A glutamate near the end of the target's last helix sits between two arginines, and both chains of the starting antibody Fv reach toward it. The target is a DUF1488 family protein from Lichenibacterium.

Target: MPLKPTRLPAEEERFEVRFIMREGEEEVDCFVDESAIEDLDGGEDDALVERFGRHRALFEAIASWLHDEGEIPRVELHHVVQFRER

Starting design: VH: QVQLVQSGAEVKKPGASVKVSCKASGYTSTTAVIHWVRQAPGQRLEWMGWIILYFDVERYSQKFQDRVTITRDTSTTTAYMELSSLRSEDTAVYYCALRELYFIGSYSTIWGQGTMVTVSS VL: DIVMTQSPDSLAVSLGERATINCKSSQSLYFPFFGKNFLAWYQQKPGQPPNLLIYWASKRASGVPDRFSGSGSGTDFTLTISSLQAEDVAVYYCHQDVQLPHTFGGGTKVEIK

In silico complex, binder last:
């Protein structure tokens, strides 16, 4: 079942951002690692979660794609590359 | 800046295989993708597939999927394209091209010099 | 597959005059998650590899002269050479990389009139 966006705020962790998506009625933890965000967003003075937020729709699409493939929805830099080149 | 150096021209008979190399010299990042594109004489460019140089993930054009294998060797920063069951219509210049994803959505594309593969009976 | 159709097949333009090349795709090249049209223009001279001129429909690649510009969105795109120079004699290709297989146009040969 594809993941759907939520309006829940993302949370910054040490080297990643955690955000919640929905599979039907179930909440699913999703993640984007720091390197993926840093490669896409050059606002280095901003908090990692704010940088994530500027690209949230992209990271949500990738997380859903990983989930559909049966993988943990943890977005890494090479997933962004694969998604770009798909 | 990165440079791509391809292996030399090859002459093959129908039914043989060819393996073309593409060595990246200079710095590449983990976002580096090598694309393989061919061009038959007087024809348009034709995309064959790509490989992520540092993660061994590849995709193929469905047209070539049964005959092409794209591989890489990270220790030498080299990508390979092997085309099997060669036919005369496979006569073309084979290019590798490197694309890197840079932050803020910038891209670069750098091409190898090309490798002429001639298939003749 | 996304079919890329260029027009004209060839054109002759006087030095210093404008050259205009059109490219149409059979499907939209807009990729919403990146907010870009995944359309590039390449220049190719005889015996040489292609050289990137324009990416994302309108962004000029590094080192490309100002006389080259790209425009359009969705399915209709244009490459303009505002003041043709002798070194601009080449074949020009449009290219999409919004979906696999990535595909190229048939090319437009530009010559000096």
């Amino acid at each position: 079942m594809p993941l759907k966006p939520t309006r829940l705020p993302a949370e910054e962790e040490r080297f990643e951002v955690r955000f919640i998506m929905r599979e039907g009625e179930e909440e699913v933890d999703c993640f984007v690692d720091e390197s993926a965000i840093e490669d896409l967003d050059g606002g280095e003075d901003d908090a990692l979660v704010e940088r994530f937020g500027r690209h949230r729709a992209l990271f949500e699409a990738i997380a859903s794609w990983l989930h559909d493939e049966g993988e943990i929805p943890r977005v890494e830099l090479h997933h962004v590359v694969q998604f770009r080149e798909r | 800046q990165v440079q791509l150096v391809q292996s030399g021209a090859e002459v093959k008979k129908p039914g043989a295989s060819v393996k073309v190399s593409c060595k990246a010299s200079g710095y590449t990042s983990t976002t580096a993708v090598i694309h393989w594109v061919r061009q038959a004489p007087g024809q348009r460019l034709e995309w064959m597939g790509w490989i992520i140089l540092y993660f061994d993930v590849e995709r193929y054009s469905q047209k070539f999927q049964d005959r092409v294998t794209i591989t890489r060797d990270t220790s030498t920063t080299t990508a390979y394209m092997e085309l099997s069951s060669l036919r005369s219509e496979d006569t073309a210049v084979y290019y590798c091209a490197l694309r890197e994803l840079y932050f803020i959505g910038s891209y670069s594309t750098i091409w190898g010099q090309g490798t002429m593969v001639t298939v003749s009976s | 597959d996304i079919v890329m159709t260029q027009s004209p097949d060839s054109l002759a333009v006087s030095l210093g005059e404008r050259a205009t090349i059109n490219c149409k795709s059979s499907q939209s090249l807009y990729f919403p998650f990146f907010g870009k049209n995944f359309l590039a223009w390449y220049q190719q001279k005889p015996g040489q590899p292609p050289n990137l001129l324009i990416y994302w429909a309108s962004k000029r690649a590094s080192g490309v002269p100002d006389r080259f510009s790209g425009s359009g969105s969705g399915t209709d795109f244009t490459l303009t050479i505002s003041s043709l120079q002798a070194e601009d004699v080449a074949v020009y290709y449009c290219h999409q990389d919004v979906q696999l297989p990535h595909t190229f146009g048939g090319g437009t040969k530009v010559e000096i009139k």

That glutamate is E85, flanked by R84 and R86. Numbering runs sequentially along each chain, and antibody residues are marked heavy or light. All structures are computed, and each swap's effect is inferred from those predictions rather than measured.

## Variant 1: light F34I and V98W

Assessed against the target, light F34I with V98W is predicted to fall below the starting design. In CDR-L1, light F34 rests against target L58, F83 and R84, while isoleucine finds no lasting contact. In CDR-L3, position 98 loses its backbone hydrogen bond to target R86. Either loss could contribute, and the start remains the current lead.

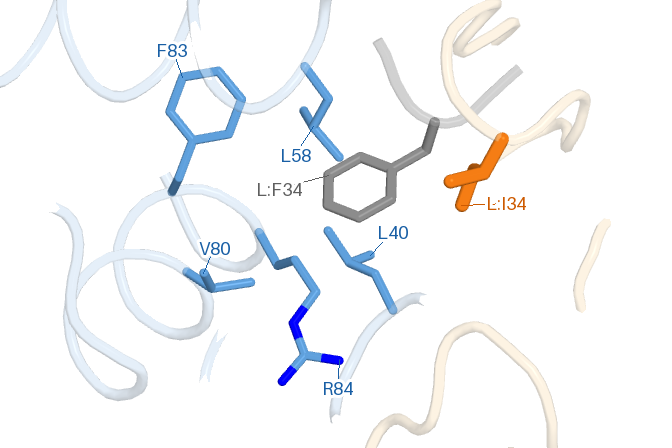
Light F34I near target L58, F83 and R84, with the old side chain gray, the new one orange and target residues blue. In every panel, a dashed line is a polar contact in that particular model; the text follows the consensus of the predictions, so the two can differ.

## Variant 2: light F38D and D97Q

With light F38D and D97Q, binding probably persists unchanged. Position 38 trades ring contact with target R84 for a salt bridge to R86. Position 97 gives up its R84 salt bridge but hydrogen-bonds to E85 and R86. Gains and losses seem to cancel, and neither swap is kept.

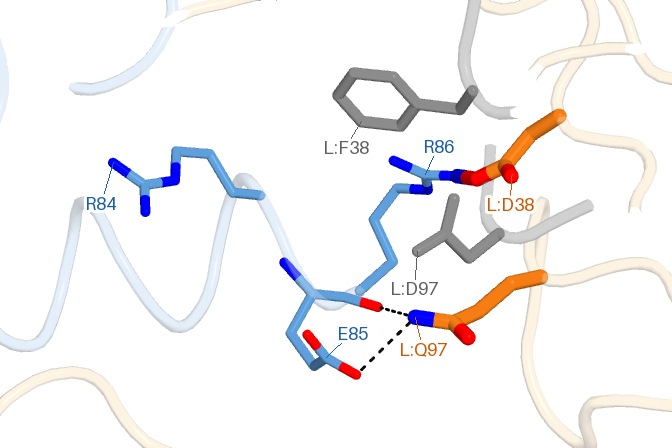
Light D97Q and F38D beside target R84, E85 and R86.

## Variant 3: heavy L101Y and I104Q

Heavy L101Y with I104Q is predicted to be favorable. Both original CDR-H3 residues only graze the target. Tyrosine lies against target V81, R84 and E85 and hydrogen-bonds to E85, while glutamine meets L40 and forms a main-chain hydrogen bond with D39. The pair shares the credit and enters the current lead.

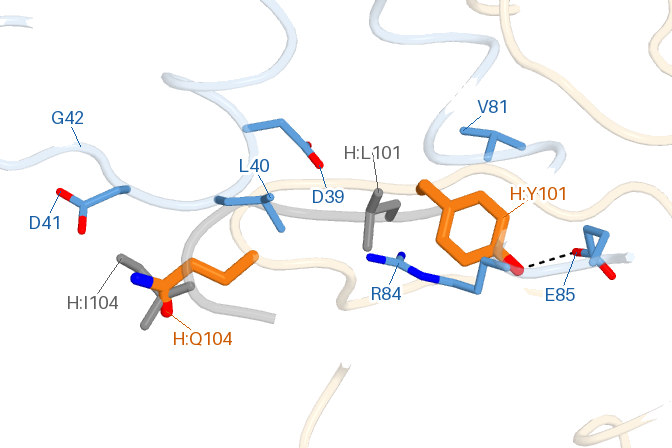
Heavy L101Y and I104Q with target D39, L40, V81, R84 and E85.

## Variant 4: heavy R99Q

I'd call heavy R99Q a predicted loser for binding. This CDR-H3 arginine forms a salt bridge with target E85. Glutamine still hydrogen-bonds there but lacks the charge, which probably matters, and heavy F103 also slips off target D39 and D41. Arginine stays.

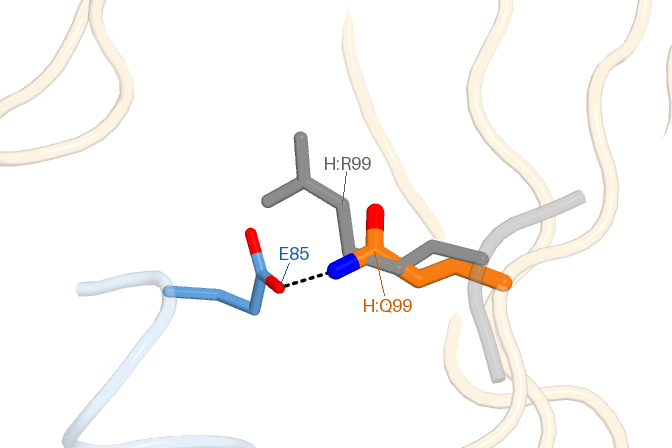
Heavy R99Q next to target E85.

## Variant 5: heavy H35R and R99P

When heavy H35R and R99P enter the current lead, predicted binding declines sharply. Two partners of target E85 change at once: the hydrogen-bonding CDR-H1 histidine and the salt-bridging arginine. The variant cannot be placed reliably on the target, so its contacts are unknown. Both swaps are dropped.

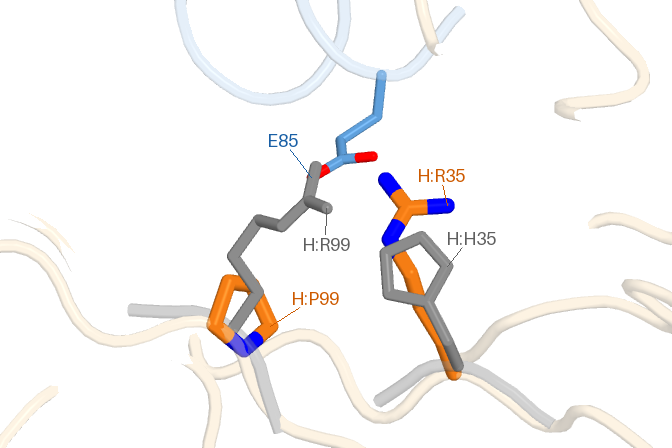
Heavy H35R and R99P near target E85, with the variant laid onto the earlier design's pose.

## Variant 6: light F31L

The prediction puts light F31L far below the current lead. The CDR-L1 phenylalanine touches target F83 and R86, whereas leucine holds neither, and light V98 loses its hydrogen bond to R86. Leucine seems to offer nothing in place of the ring and is discarded.

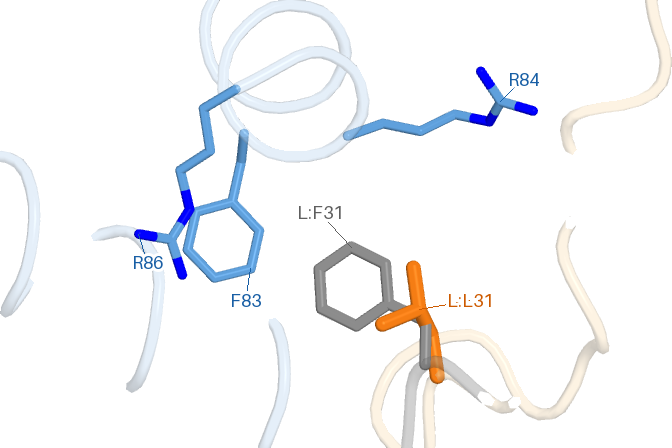
Light F31L near target F83, R84 and R86.

## Variant 7: light F31W

With light F31W, binding probably deteriorates. Tryptophan keeps target F83 and R86 and adds R84, but heavy F103 loses D39 and D41. The larger ring may shift the pose at the other chain's expense. The current lead stands.

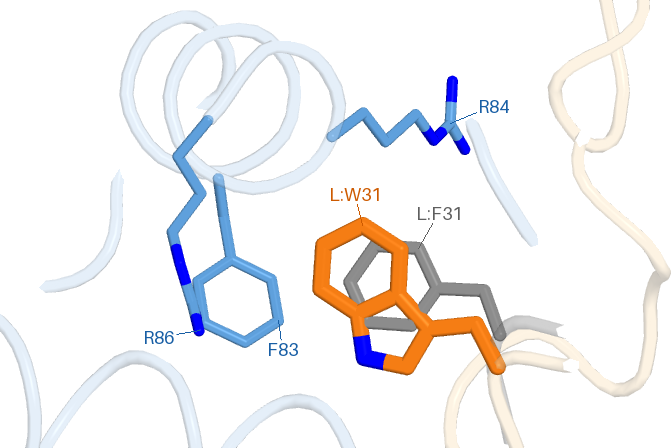
Light F31W against target F83, R84 and R86.

## Variant 8: light F38Y

Light F38Y comes out favorable in the prediction. Tyrosine only brushes target R84, where phenylalanine sits firmly, and light V98 loses its bond to R86. The contacts do not explain the gain. The swap joins the current lead.

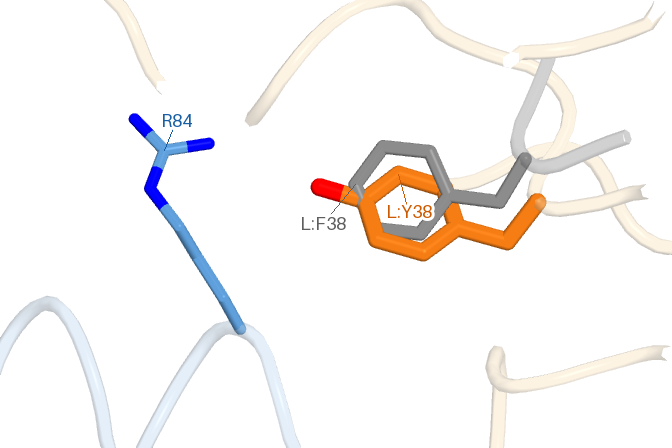
Light F38Y beside target R84.

## Variant 9: light F31E and Y38F

I'd call light F31E with Y38F a predicted winner. Glutamate replaces ring contacts with a salt bridge to target R86, while the restored light F38 and nearby D97 re-engage R84. This new lead differs from variant 3 only by F31E, which isolates that swap's benefit. Charge pairing may supply what leucine and tryptophan cannot.

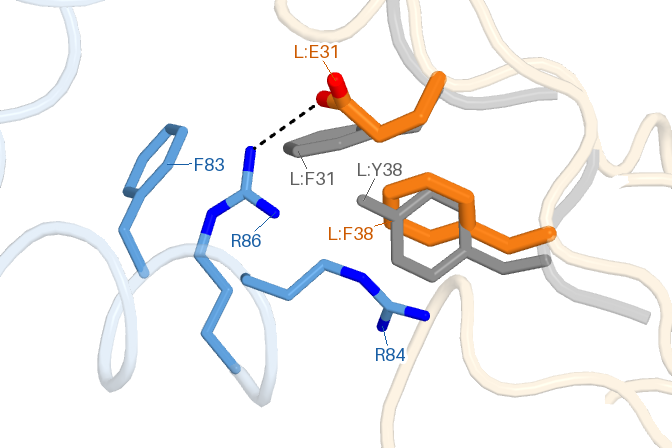
Light F31E and Y38F with target F83, R84 and R86.

## Variant 10: light F38Y and H102R

When light F38Y and H102R are introduced, predicted binding holds steady. At CDR-L3 position 102, arginine turns a faint contact with target E85 into a salt bridge and bonds to the E85 and R86 backbone. Meanwhile, light Y38 loosens from R84 and light D97 loses its bridge there, perhaps offsetting this. Neither swap is kept.

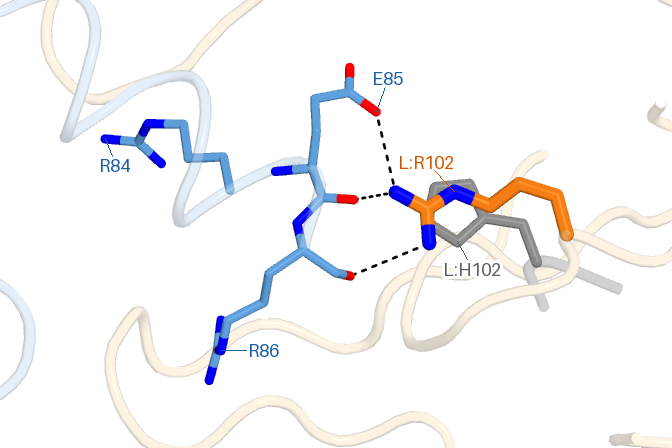
Light H102R beside target R84, E85 and R86.

## Variant 11: light F38I and D97Y

Modelling places light F38I with D97Y level with the current lead. Isoleucine loses the ring's contact with target R84, and tyrosine merely skims that arginine in place of a salt bridge. Both interactions appear dispensable, and the lead is unchanged.

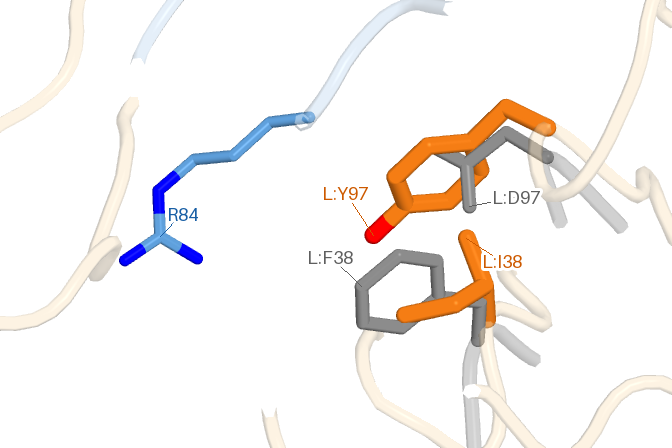
Light D97Y and F38I near target R84.

## Variant 12: heavy L53P and E58K

With heavy L53P and E58K, binding probably improves. Neither CDR-H2 position holds a contact before or after, and heavy I52 loses target Q82. Loop shape or overall charge could be responsible, but the contacts give no answer. Both swaps enter the current lead.

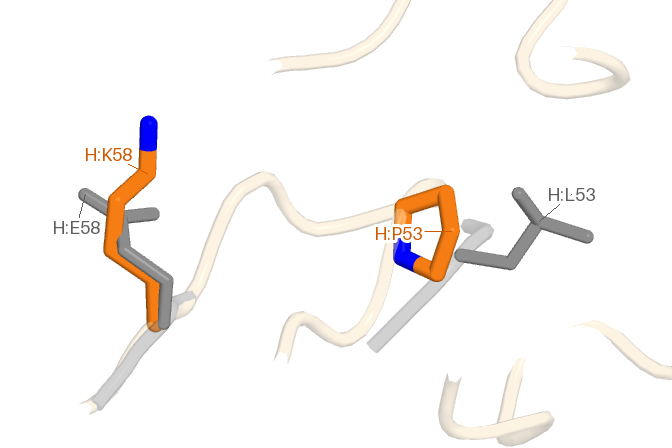
Heavy L53P and E58K, with no target residue close enough to draw.

## Variant 13: heavy R99F and Y102N

Heavy R99F with Y102N is predicted to be strongly unfavorable. Phenylalanine forfeits the salt bridge to target E85, and heavy H35 loses its E85 bond too. Position 102 grazes D39 either way, while heavy F103 moves from D39 to L40, V80 and V81. Lost charge is the likely cause, as with R99Q, though Y102N may contribute. Both are dropped.

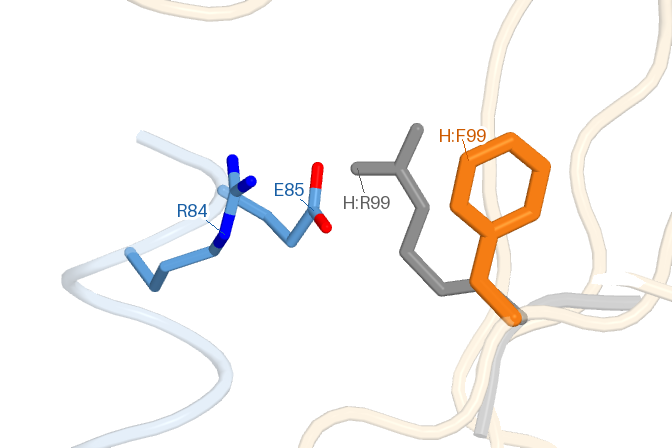
Heavy R99F near target R84 and E85.

## Variant 14: light Q99K

I'd call light Q99K neutral for predicted binding. Both side chains have only a glancing contact with target R86, so the added charge probably has little to act on. Glutamine stays.

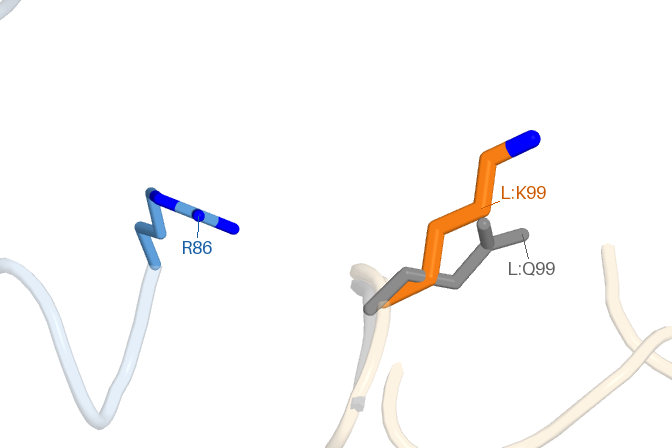
Light Q99K near target R86.

## Variant 15: light D97R

When light D97R is introduced, binding is expected to hold steady. The salt bridge to target R84 becomes a hydrogen bond to its backbone, and light F38 loses R84. Shedding the aspartate's repulsion with E85 may compensate. The swap is not kept.

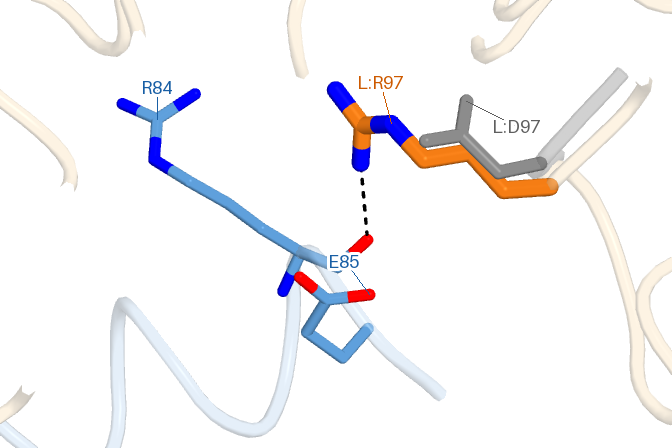
Light D97R beside target R84 and E85.

## What the target wants

Variant 12 is the overall best, predicted to bind far better than the start through a confidently modelled interface. It carries heavy L53P, E58K, L101Y and I104Q, and light F31E.

Final design: VH: QVQLVQSGAEVKKPGASVKVSCKASGYTSTTAVIHWVRQAPGQRLEWMGWIIPYFDVKRYSQKFQDRVTITRDTSTTTAYMELSSLRSEDTAVYYCALREYYFQGSYSTIWGQGTMVTVSS VL: DIVMTQSPDSLAVSLGERATINCKSSQSLYEPFFGKNFLAWYQQKPGQPPNLLIYWASKRASGVPDRFSGSGSGTDFTLTISSLQAEDVAVYYCHQDVQLPHTFGGGTKVEIK

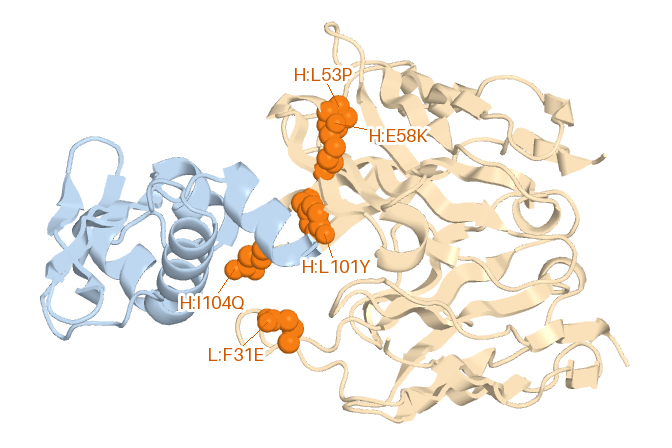
The final complex, with the target pale blue, the binder pale orange and side chains that differ from the start as orange spheres.

The predictions favor surrounding target E85 with a positive charge at heavy 99 and hydrogen-bond donors at heavy H35, W50 and Y101. Tyrosine at heavy 101 is favored together with glutamine at 104, which joins heavy F103 along the target's D39 to G42 stretch. Aromatic light F33 and F34 cover the hydrophobic patch around target L58 and F83.

Light 31 does best with glutamate, although its R86 salt bridge is absent from the final model. Light 38, 97 and 99 tolerate varied side chains, and heavy P53 with K58 helps without evident contact. The predictions argue against removing the charge at heavy 99, placing leucine or tryptophan at light 31, and combining light F34I with V98W.